User: The target is an adenylate kinase from unclassified Elusimicrobiota, possibly just one domain of it: MRLVLLGPPGSGKGTQSVRLAGTLAIAHISTGDILRAAVREGTELGRKAESFIRQGGLVPDEVIVGMVEERIARADCSRGFIFDGFPRTIPQAEMLESRLGAGPRAGNGGAIDRVLYMDLDEESCVRRLAGRWTCPADGRTYNQFSQPPKAAGKCDRCGGALVQREDDRVGTVKNRLKVYLEQTRPLIGFYEKAGRLNRVDASRTPDQVFAELLNAVRQGAKA

The starting binder is a 63-residue minibinder: MTEEEIKAEVHRLQLEAYIAYEEGKPSDMAEVRRELAANPEVYALFRRILGEKTYNKILGQFQ

Predicted structure:
Amino acid sequence: MRLVLLGPPGSGKGTQSVRLAGTLAIAHISTGDILRAAVREGTELGRKAESFIRQGGLVPDEVIVGMVEERIARADCSRGFIFDGFPRTIPQAEMLESRLGAGPRAGNGGAIDRVLYMDLDEESCVRRLAGRWTCPADGRTYNQFSQPPKAAGKCDRCGGALVQREDDRVGTVKNRLKVYLEQTRPLIGFYEKAGRLNRVDASRTPDQVFAELLNAVRQGAKA
Amino acid sequence: MTEEEIKAEVHRLQLEAYIAYEEGKPSDMAEVRRELAANPEVYALFRRILGEKTYNKILGQFQ
Repeated sequence: MRLVLLGPPGSGKGTQSVRLAGTLAIAHISTGDILRAAVREGTELGRKAESFIRQGGLVPDEVIVGMVEERIARADCSRGFIFDGFPRTIPQAEMLESRLGAGPRAGNGGAIDRVLYMDLDEESCVRRLAGRWTCPADGRTYNQFSQPPKAAGKCDRCGGALVQREDDRVGTVKNRLKVYLEQTRPLIGFYEKAGRLNRVDASRTPDQVFAELLNAVRQGAKA
Repeated sequence: MTEEEIKAEVHRLQLEAYIAYEEGKPSDMAEVRRELAANPEVYALFRRILGEKTYNKILGQFQ
């Protein structure tokens, strides 16, 4: 079972991808963890990636896809995986399809079985991010609209004052959403054309969204 | 800070900024910006290595 989870900032993508991985007994894979591990371990591809980064460049898509390929060859990916934050570009998606679509772990008809898109409109994304407040002492997060603290402005665990991060301000959030949509729209089209995309309404509660995501995975497996 | 300490901190922040960019995680990028703002010598070297075009592409995405 080979999944990709897409979603804008504020959609809950990270939480849902981890929860899906646990429920489906598949690996959760992020490019950040792959990069940190490859650099720490000093693998050949990790050293290449680090060299590009240290020179102020971008890591070539071939290097990123190669590190991903090495990661999913591990035994904990034998039942499948969910990608969180990858692929991010059409070249990455095309290379992933080319390398995994012909390999011994290829699924029926391609490298990726389902792409799950957590669909959330701009207003809802802004509300979720601009309503978000964090306890600086323990890192717990709250949302004034969906998950408010029991006492206004106070952390439920430690009683400390909650703070809003500067990058959660409305103007910053709107710009981030514009950039995200410009980058993600081509990927959505790529996977829709391949017949592998499911849209999920991310405006619902986390449990409702999770149930919809799980249903989309199970319906795809039966088709 | 020694020159070696500045270089090590720049390399660490380059990795974290790149990961935040690649994963599209604005809160992680805001942390990188906060650490750069707190360390003028680190910021100067970080900015010089990346150059204006790359800095705007990676960090400007999450203004």

Where do they meet?

Reply: The binder's first helix lies against a target surface that includes Gly32, Leu35, Arg36, Ile53, Leu58 and Val59, with Arg88 at one end. Its second helix meets target Asp167 and Arg176, and its later helices touch the stretch from target Gln55 to Leu58. Every structure and every effect on binding described here is computed, not measured.

User: What happens with tryptophan in place of the binder's Leu15?

Reply: The modelled interface is about the same, so the starting design stays. Leu15, on the first helix, only grazes target Val39 and Ile53, whereas tryptophan rests against both, plus Leu35 and Arg36. The ring evidently fits this largely hydrophobic patch, but losses elsewhere, including binder Glu16's salt bridge to target Arg36, may offset the added packing.

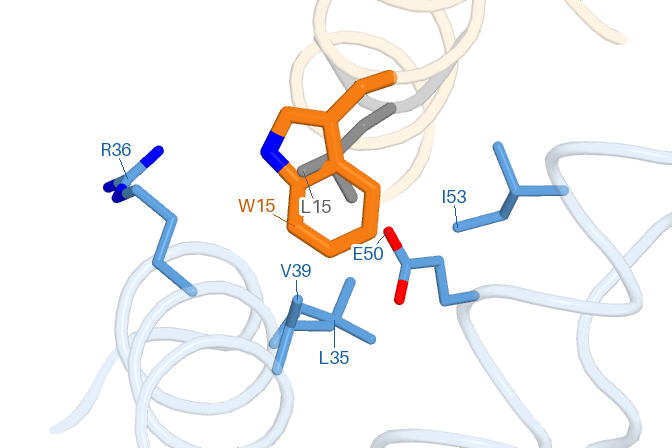
Tryptophan in place of Leu15 near target Leu35, Arg36, Val39 and Ile53, with the old side chain gray, the new one orange and target residues blue. Only one of the repeated predictions is pictured each time, with dashes for its possible hydrogen bonds; the text counts only contacts that most of the models share.

User: And glutamine in place of Leu15?

Reply: The modelled interface deteriorates sharply, and the variant is dropped. Leucine's light contact with target Val39 and Ile53 gives way to a binder that cannot be placed reliably. A polar amide probably suits these nonpolar neighbours poorly.

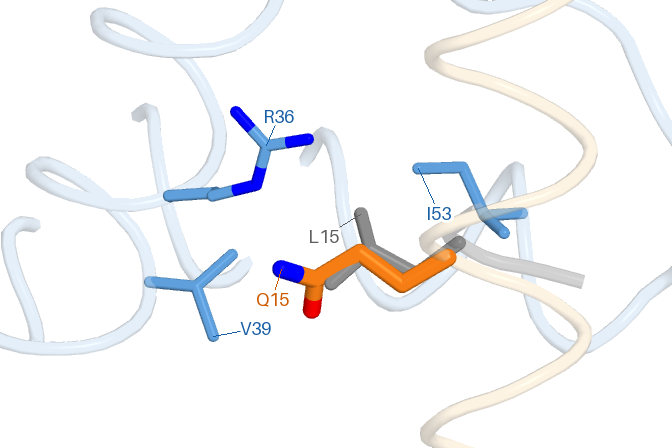
Glutamine in place of Leu15, with target Arg36, Val39 and Ile53.

User: What about valine in place of Ile19, together with glutamate in place of Gly24?

Reply: The modelled interface improves, making this the best design so far. Valine keeps isoleucine's packing against target Gly32, Leu35 and Arg36. In the loop after the first helix, Gly24 has no lasting contact, while glutamate forms a salt bridge with target Lys13, despite lying near the negative Asp84. That bridge is a plausible source of the gain, but the two substitutions arrive together, so neither can be credited alone.

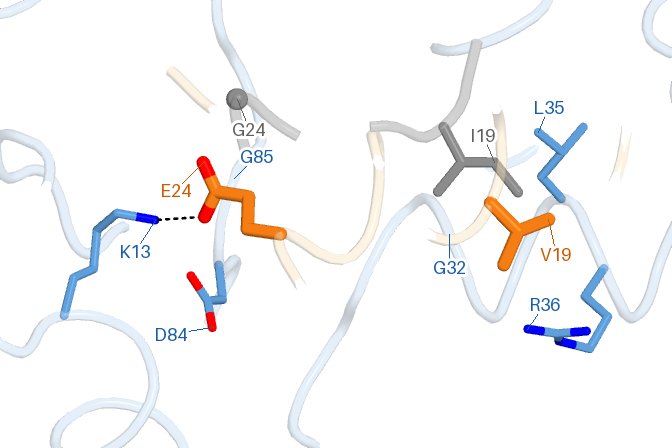
Valine in place of Ile19 and glutamate in place of Gly24, with target Lys13, Gly32, Leu35, Arg36 and Asp84.

User: How does aspartate in place of the binder's Glu22 fare?

Reply: It makes the modelled interface deteriorate greatly and is not kept. Both acids, near the end of the first helix, hydrogen-bond to target Thr31 and form a salt bridge with Arg88, and the aspartate variant adds a backbone hydrogen bond to Arg88. What disappears is glutamate's packing against target Thr31 and Gly32. The extra methylene may therefore matter, though the contacts only partly explain so large a drop.

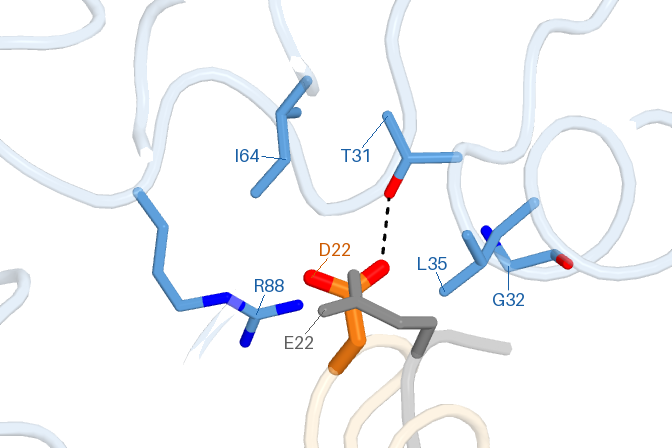
Aspartate in place of Glu22, with target Thr31, Gly32 and Arg88.

User: What does phenylalanine in place of Leu15 do?

Reply: The modelled interface holds roughly steady, and leucine stays. In the best design so far, Leu15 leans on target Val39, and phenylalanine extends that to Leu35, Arg36 and Ile53. As with tryptophan, touching more of the patch brings no predicted advantage.

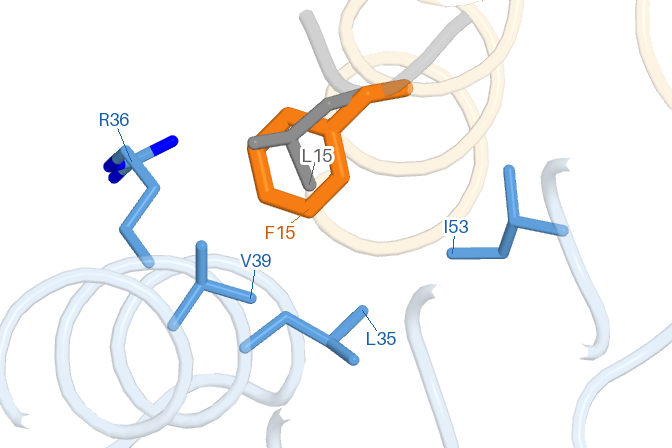
Phenylalanine in place of Leu15, with target Leu35, Arg36, Val39 and Ile53.

User: And methionine in place of the binder's Leu50?

Reply: With this substitution the modelled interface improves, and the variant becomes the best design so far. Either side chain, on the third helix, only brushes target Gly56, but neighbouring binder Ile49 now packs against target Gln55. Flexible, unbranched methionine may let the helix settle better, although its own contacts do not explain the gain.

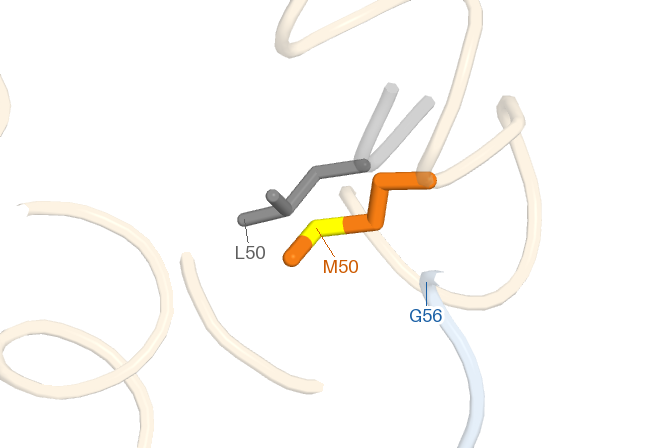
Methionine in place of Leu50, with target Gly56.

User: What about lysine in place of Glu24, with glutamate in place of Gln63?

Reply: The modelled interface deteriorates, so neither is carried forward. Lys24 gives up the salt bridge to target Lys13, still rests on Arg88, and now packs against Tyr180 and hydrogen-bonds to Thr184. Binder Glu22 loses its hold on target Thr31, and at the binder's tail, Glu63 loses glutamine's faint contact with target Glu166. A positive charge near target Lys13 and Arg88 is a likely liability, but the two effects cannot be separated.

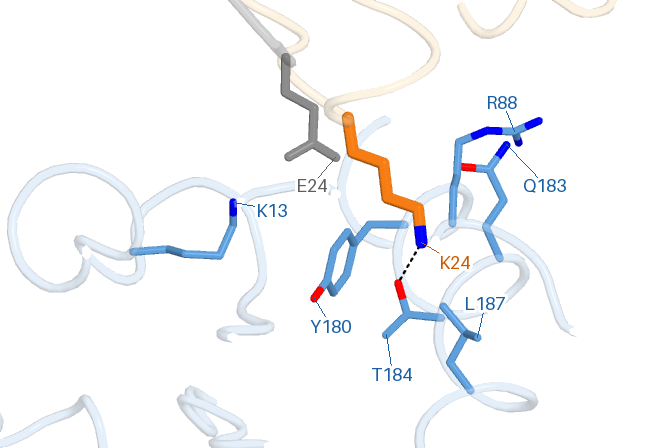
Lysine in place of Glu24, with target Lys13, Arg88, Tyr180 and Thr184.

User: What comes of glycine in place of the binder's Pro26?

Reply: The modelled interface deteriorates severely, and proline stays. Pro26 sits at the start of the second helix, against target Arg176, and with glycine there is no dependable pose. Glycine removes both the ring's packing surface and its restraint on the backbone, and either could matter.

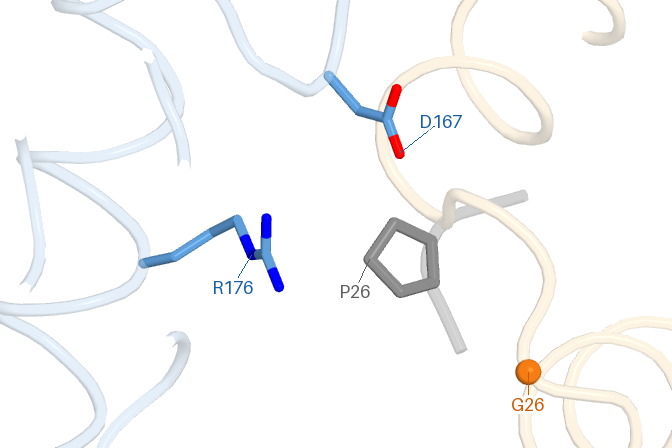
Glycine in place of Pro26, laid onto the earlier design's pose, with target Asp167 and Arg176.

User: And aspartate in place of the binder's Gln61?

Reply: There is little change in the modelled interface, and the variant is not adopted. Gln61, in the tail, has no persistent contact, and aspartate just grazes target Asn175. New contacts elsewhere, such as binder Ser27's backbone hydrogen bond to target Asp167, bring no net gain.

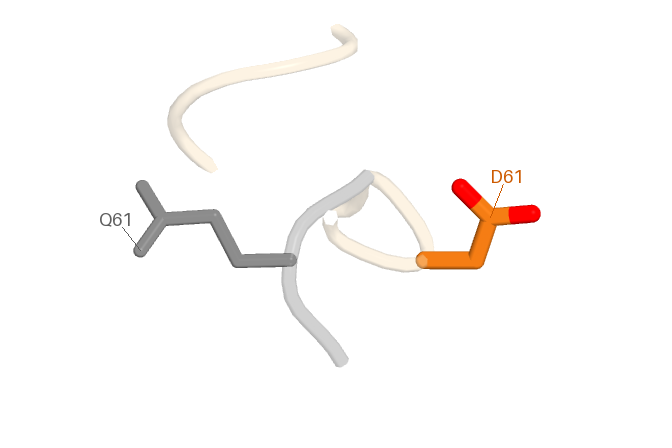
Aspartate in place of Gln61, with the old binder laid onto the new pose and no target residue close enough to be drawn.

User: What if glycine in place of Pro26 is combined with glutamate in place of Lys57?

Reply: The modelled interface deteriorates by a wide margin, and the pair is discarded. Pro26 packs against target Arg176, and Lys57, on the fourth helix, against target Leu58, but the variant has no trustworthy placement. Since Gly26 does this by itself, little can be learned about Glu57.

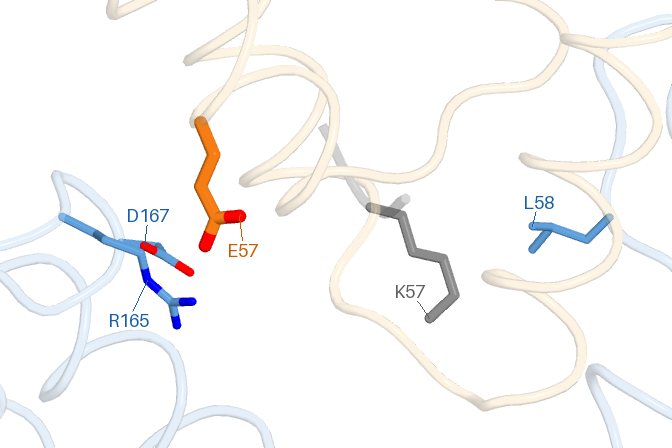
Glutamate in place of Lys57, laid onto the earlier design's pose, with target Leu58, Arg165 and Asp167.

User: How about alanine in place of Leu15?

Reply: Here the modelled interface deteriorates, and leucine is retained. Leucine packs against target Leu35 and Val39, whereas alanine's methyl group hardly reaches Ile53, and binder Val19 loses contact with target Arg36. Together, the variants at position 15 suggest that it needs a hydrophobic side chain of about leucine's size or larger.

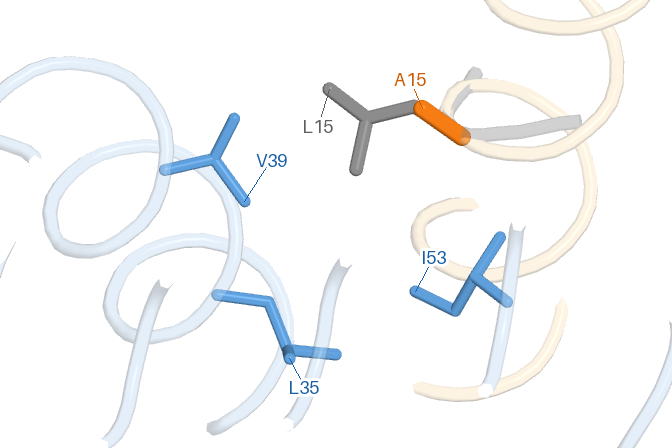
Alanine in place of Leu15, with target Leu35, Val39 and Ile53.

User: What is the effect of isoleucine in place of the binder's Tyr21?

Reply: The modelled interface deteriorates steeply, so tyrosine stays. Tyr21, on the first helix, hydrogen-bonds to target Arg88 through its backbone, while isoleucine makes no stable contact. Binder Glu22 also loses its contacts with target Thr31 and its backbone bond to Arg88. Because tyrosine's own bond comes from the backbone, the effect is probably indirect: a beta-branched residue may shift this end of the helix.

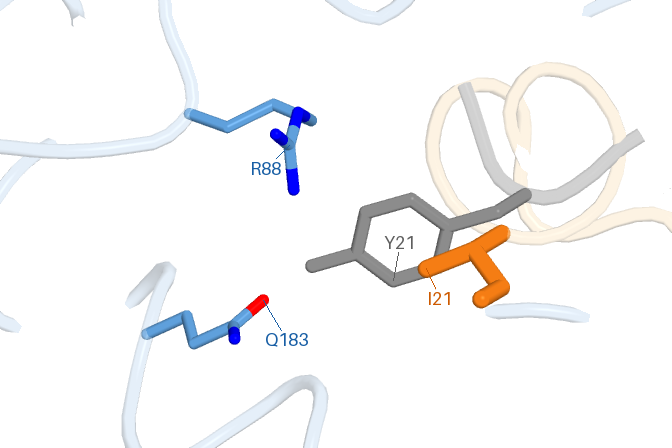
Isoleucine in place of Tyr21, with target Arg88 and Gln183.

User: And aspartate in place of the binder's Glu23?

Reply: The modelled interface improves, and this is now the best design so far. Glu23, at the end of the first helix, packs against target Gly32 and hydrogen-bonds to the backbone of Asp33. Aspartate keeps the packing but bonds to target Ser30 and the backbone of Gly32, as glutamate does in the starting design. The shorter side chain may hold that arrangement more readily, even though its charge remains near target Asp33. Binder Thr54 also gains a hydrogen bond to the backbone of target Gly56.

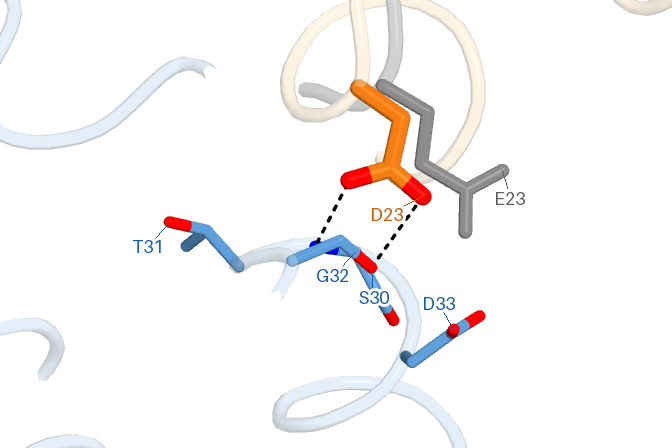
Aspartate in place of Glu23, with target Ser30, Thr31, Gly32 and Asp33.

User: With Asp23 present, what does phenylalanine in place of Leu15 do?

Reply: It leaves the modelled interface essentially unchanged and is not kept. The ring adds target Arg36 and Ile53 to leucine's contacts with Leu35 and Val39, while binder Asp23 stops packing against target Gly32. Extra bulk again seems tolerated without being rewarded.

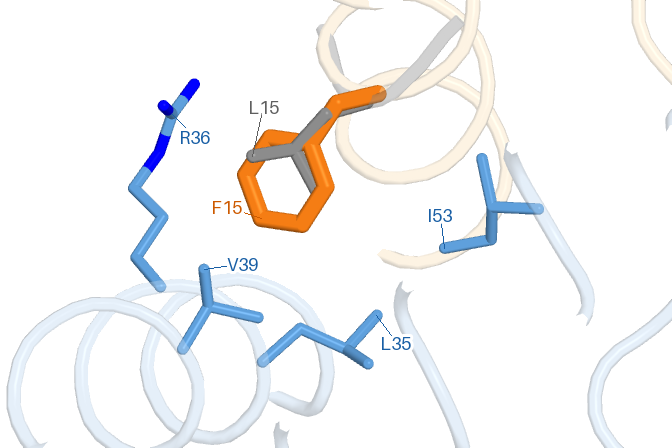
Phenylalanine in place of Leu15, with target Leu35, Arg36, Val39 and Ile53.

User: And glycine in place of Pro26 in this design?

Reply: The modelled interface deteriorates drastically, and the variant is set aside. Proline here rests against both target Asp167 and Arg176, and with glycine the binder's position becomes uncertain. Having Asp23 does not make up for losing the ring.

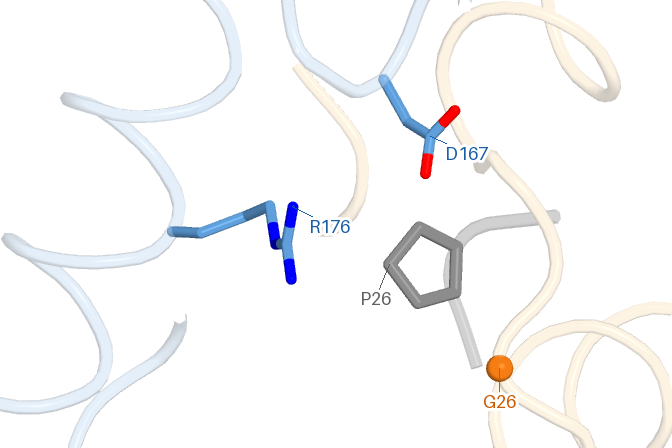
Glycine in place of Pro26, laid onto the earlier design's pose, with target Asp167 and Arg176.

User: What about asparagine in place of the binder's Thr54?

Reply: The modelled interface stays about level, so threonine remains. Both small polar residues hydrogen-bond from the fourth helix to the backbone of target Gly56. Elsewhere, binder Arg33 gains a salt bridge with target Asp167, while binder Pro26 loses contact with that residue and binder Gln63 loses its backbone bond to target Thr172. These shifts may cancel out.

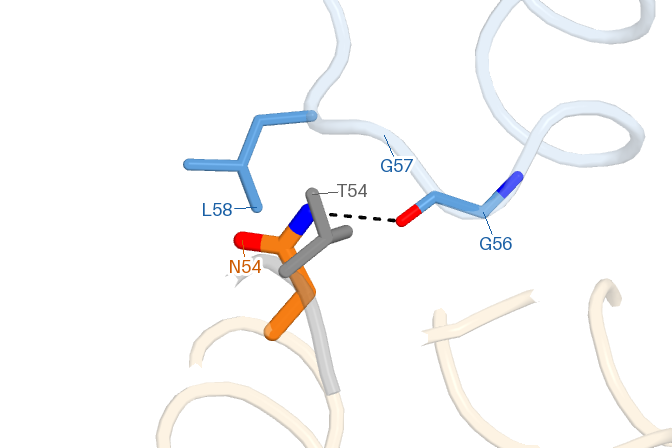
Asparagine in place of Thr54, with target Gly56, Gly57 and Leu58.

User: What happens with lysine in place of Glu3, alongside glycine in place of Pro26?

Reply: The modelled interface deteriorates heavily, and neither substitution is kept. Glu3, early in the first helix, has no regular contact with the target, while Pro26 meets target Asp167 and Arg176. The variant has no reliable pose, as with Gly26 alone, so the effect of Lys3 remains unknown.

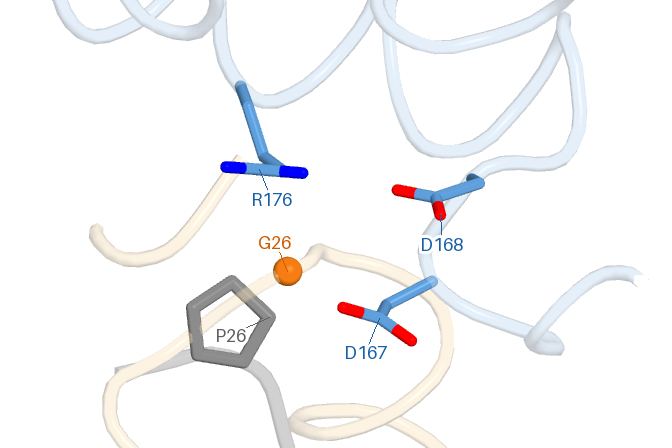
Glycine in place of Pro26, laid onto the earlier design's pose, with target Asp167, Asp168 and Arg176.

User: Which design is best overall?

Reply: It is the one carrying Val19, Asp23, Glu24 and Met50: MTEEEIKAEVHRLQLEAYVAYEDEKPSDMAEVRRELAANPEVYALFRRIMGEKTYNKILGQFQ

Its modelled interface is far better than the starting design's, and is predicted with confidence.

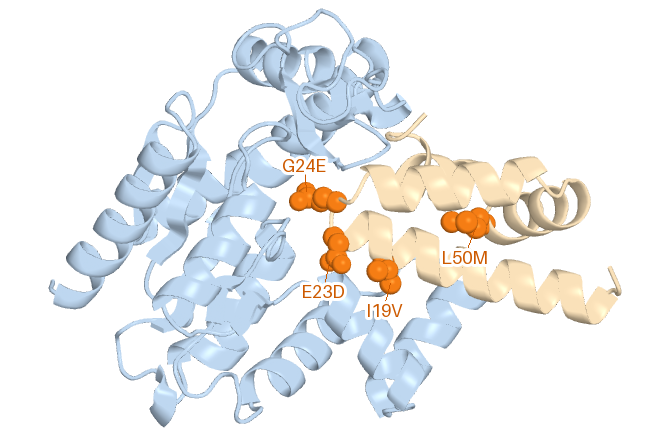
The whole final complex, with the target pale blue, the binder pale orange and the side chains that differ from the start as orange spheres.

User: What does this target want from a binder?

Reply: The predictions favor a first helix that pairs hydrophobic packing with an acidic end. Binder Leu15, Tyr18 and Val19 cover the surface around target Gly32, Leu35, Arg36, Val39, Ile53, Leu58 and Val59, although Tyr18 itself is never varied. Position 15 does best with a sizeable nonpolar side chain, and aromatic rings do no better than leucine.

At the helix's end, the predictions favor Tyr21 and Glu22 beside target Arg88, and the shorter Asp23 against target Ser30 and Gly32. Glu24 facing target Lys13 also looks useful, though it is never changed alone. Beyond that, they favor Pro26 against target Asp167 and Arg176, and methionine over leucine at 50, while threonine and asparagine serve equally at 54.

The substitutions to avoid, by these predictions, are glutamine or alanine at 15, isoleucine at 21, aspartate at 22, glycine at 26 and, less certainly, lysine at 24.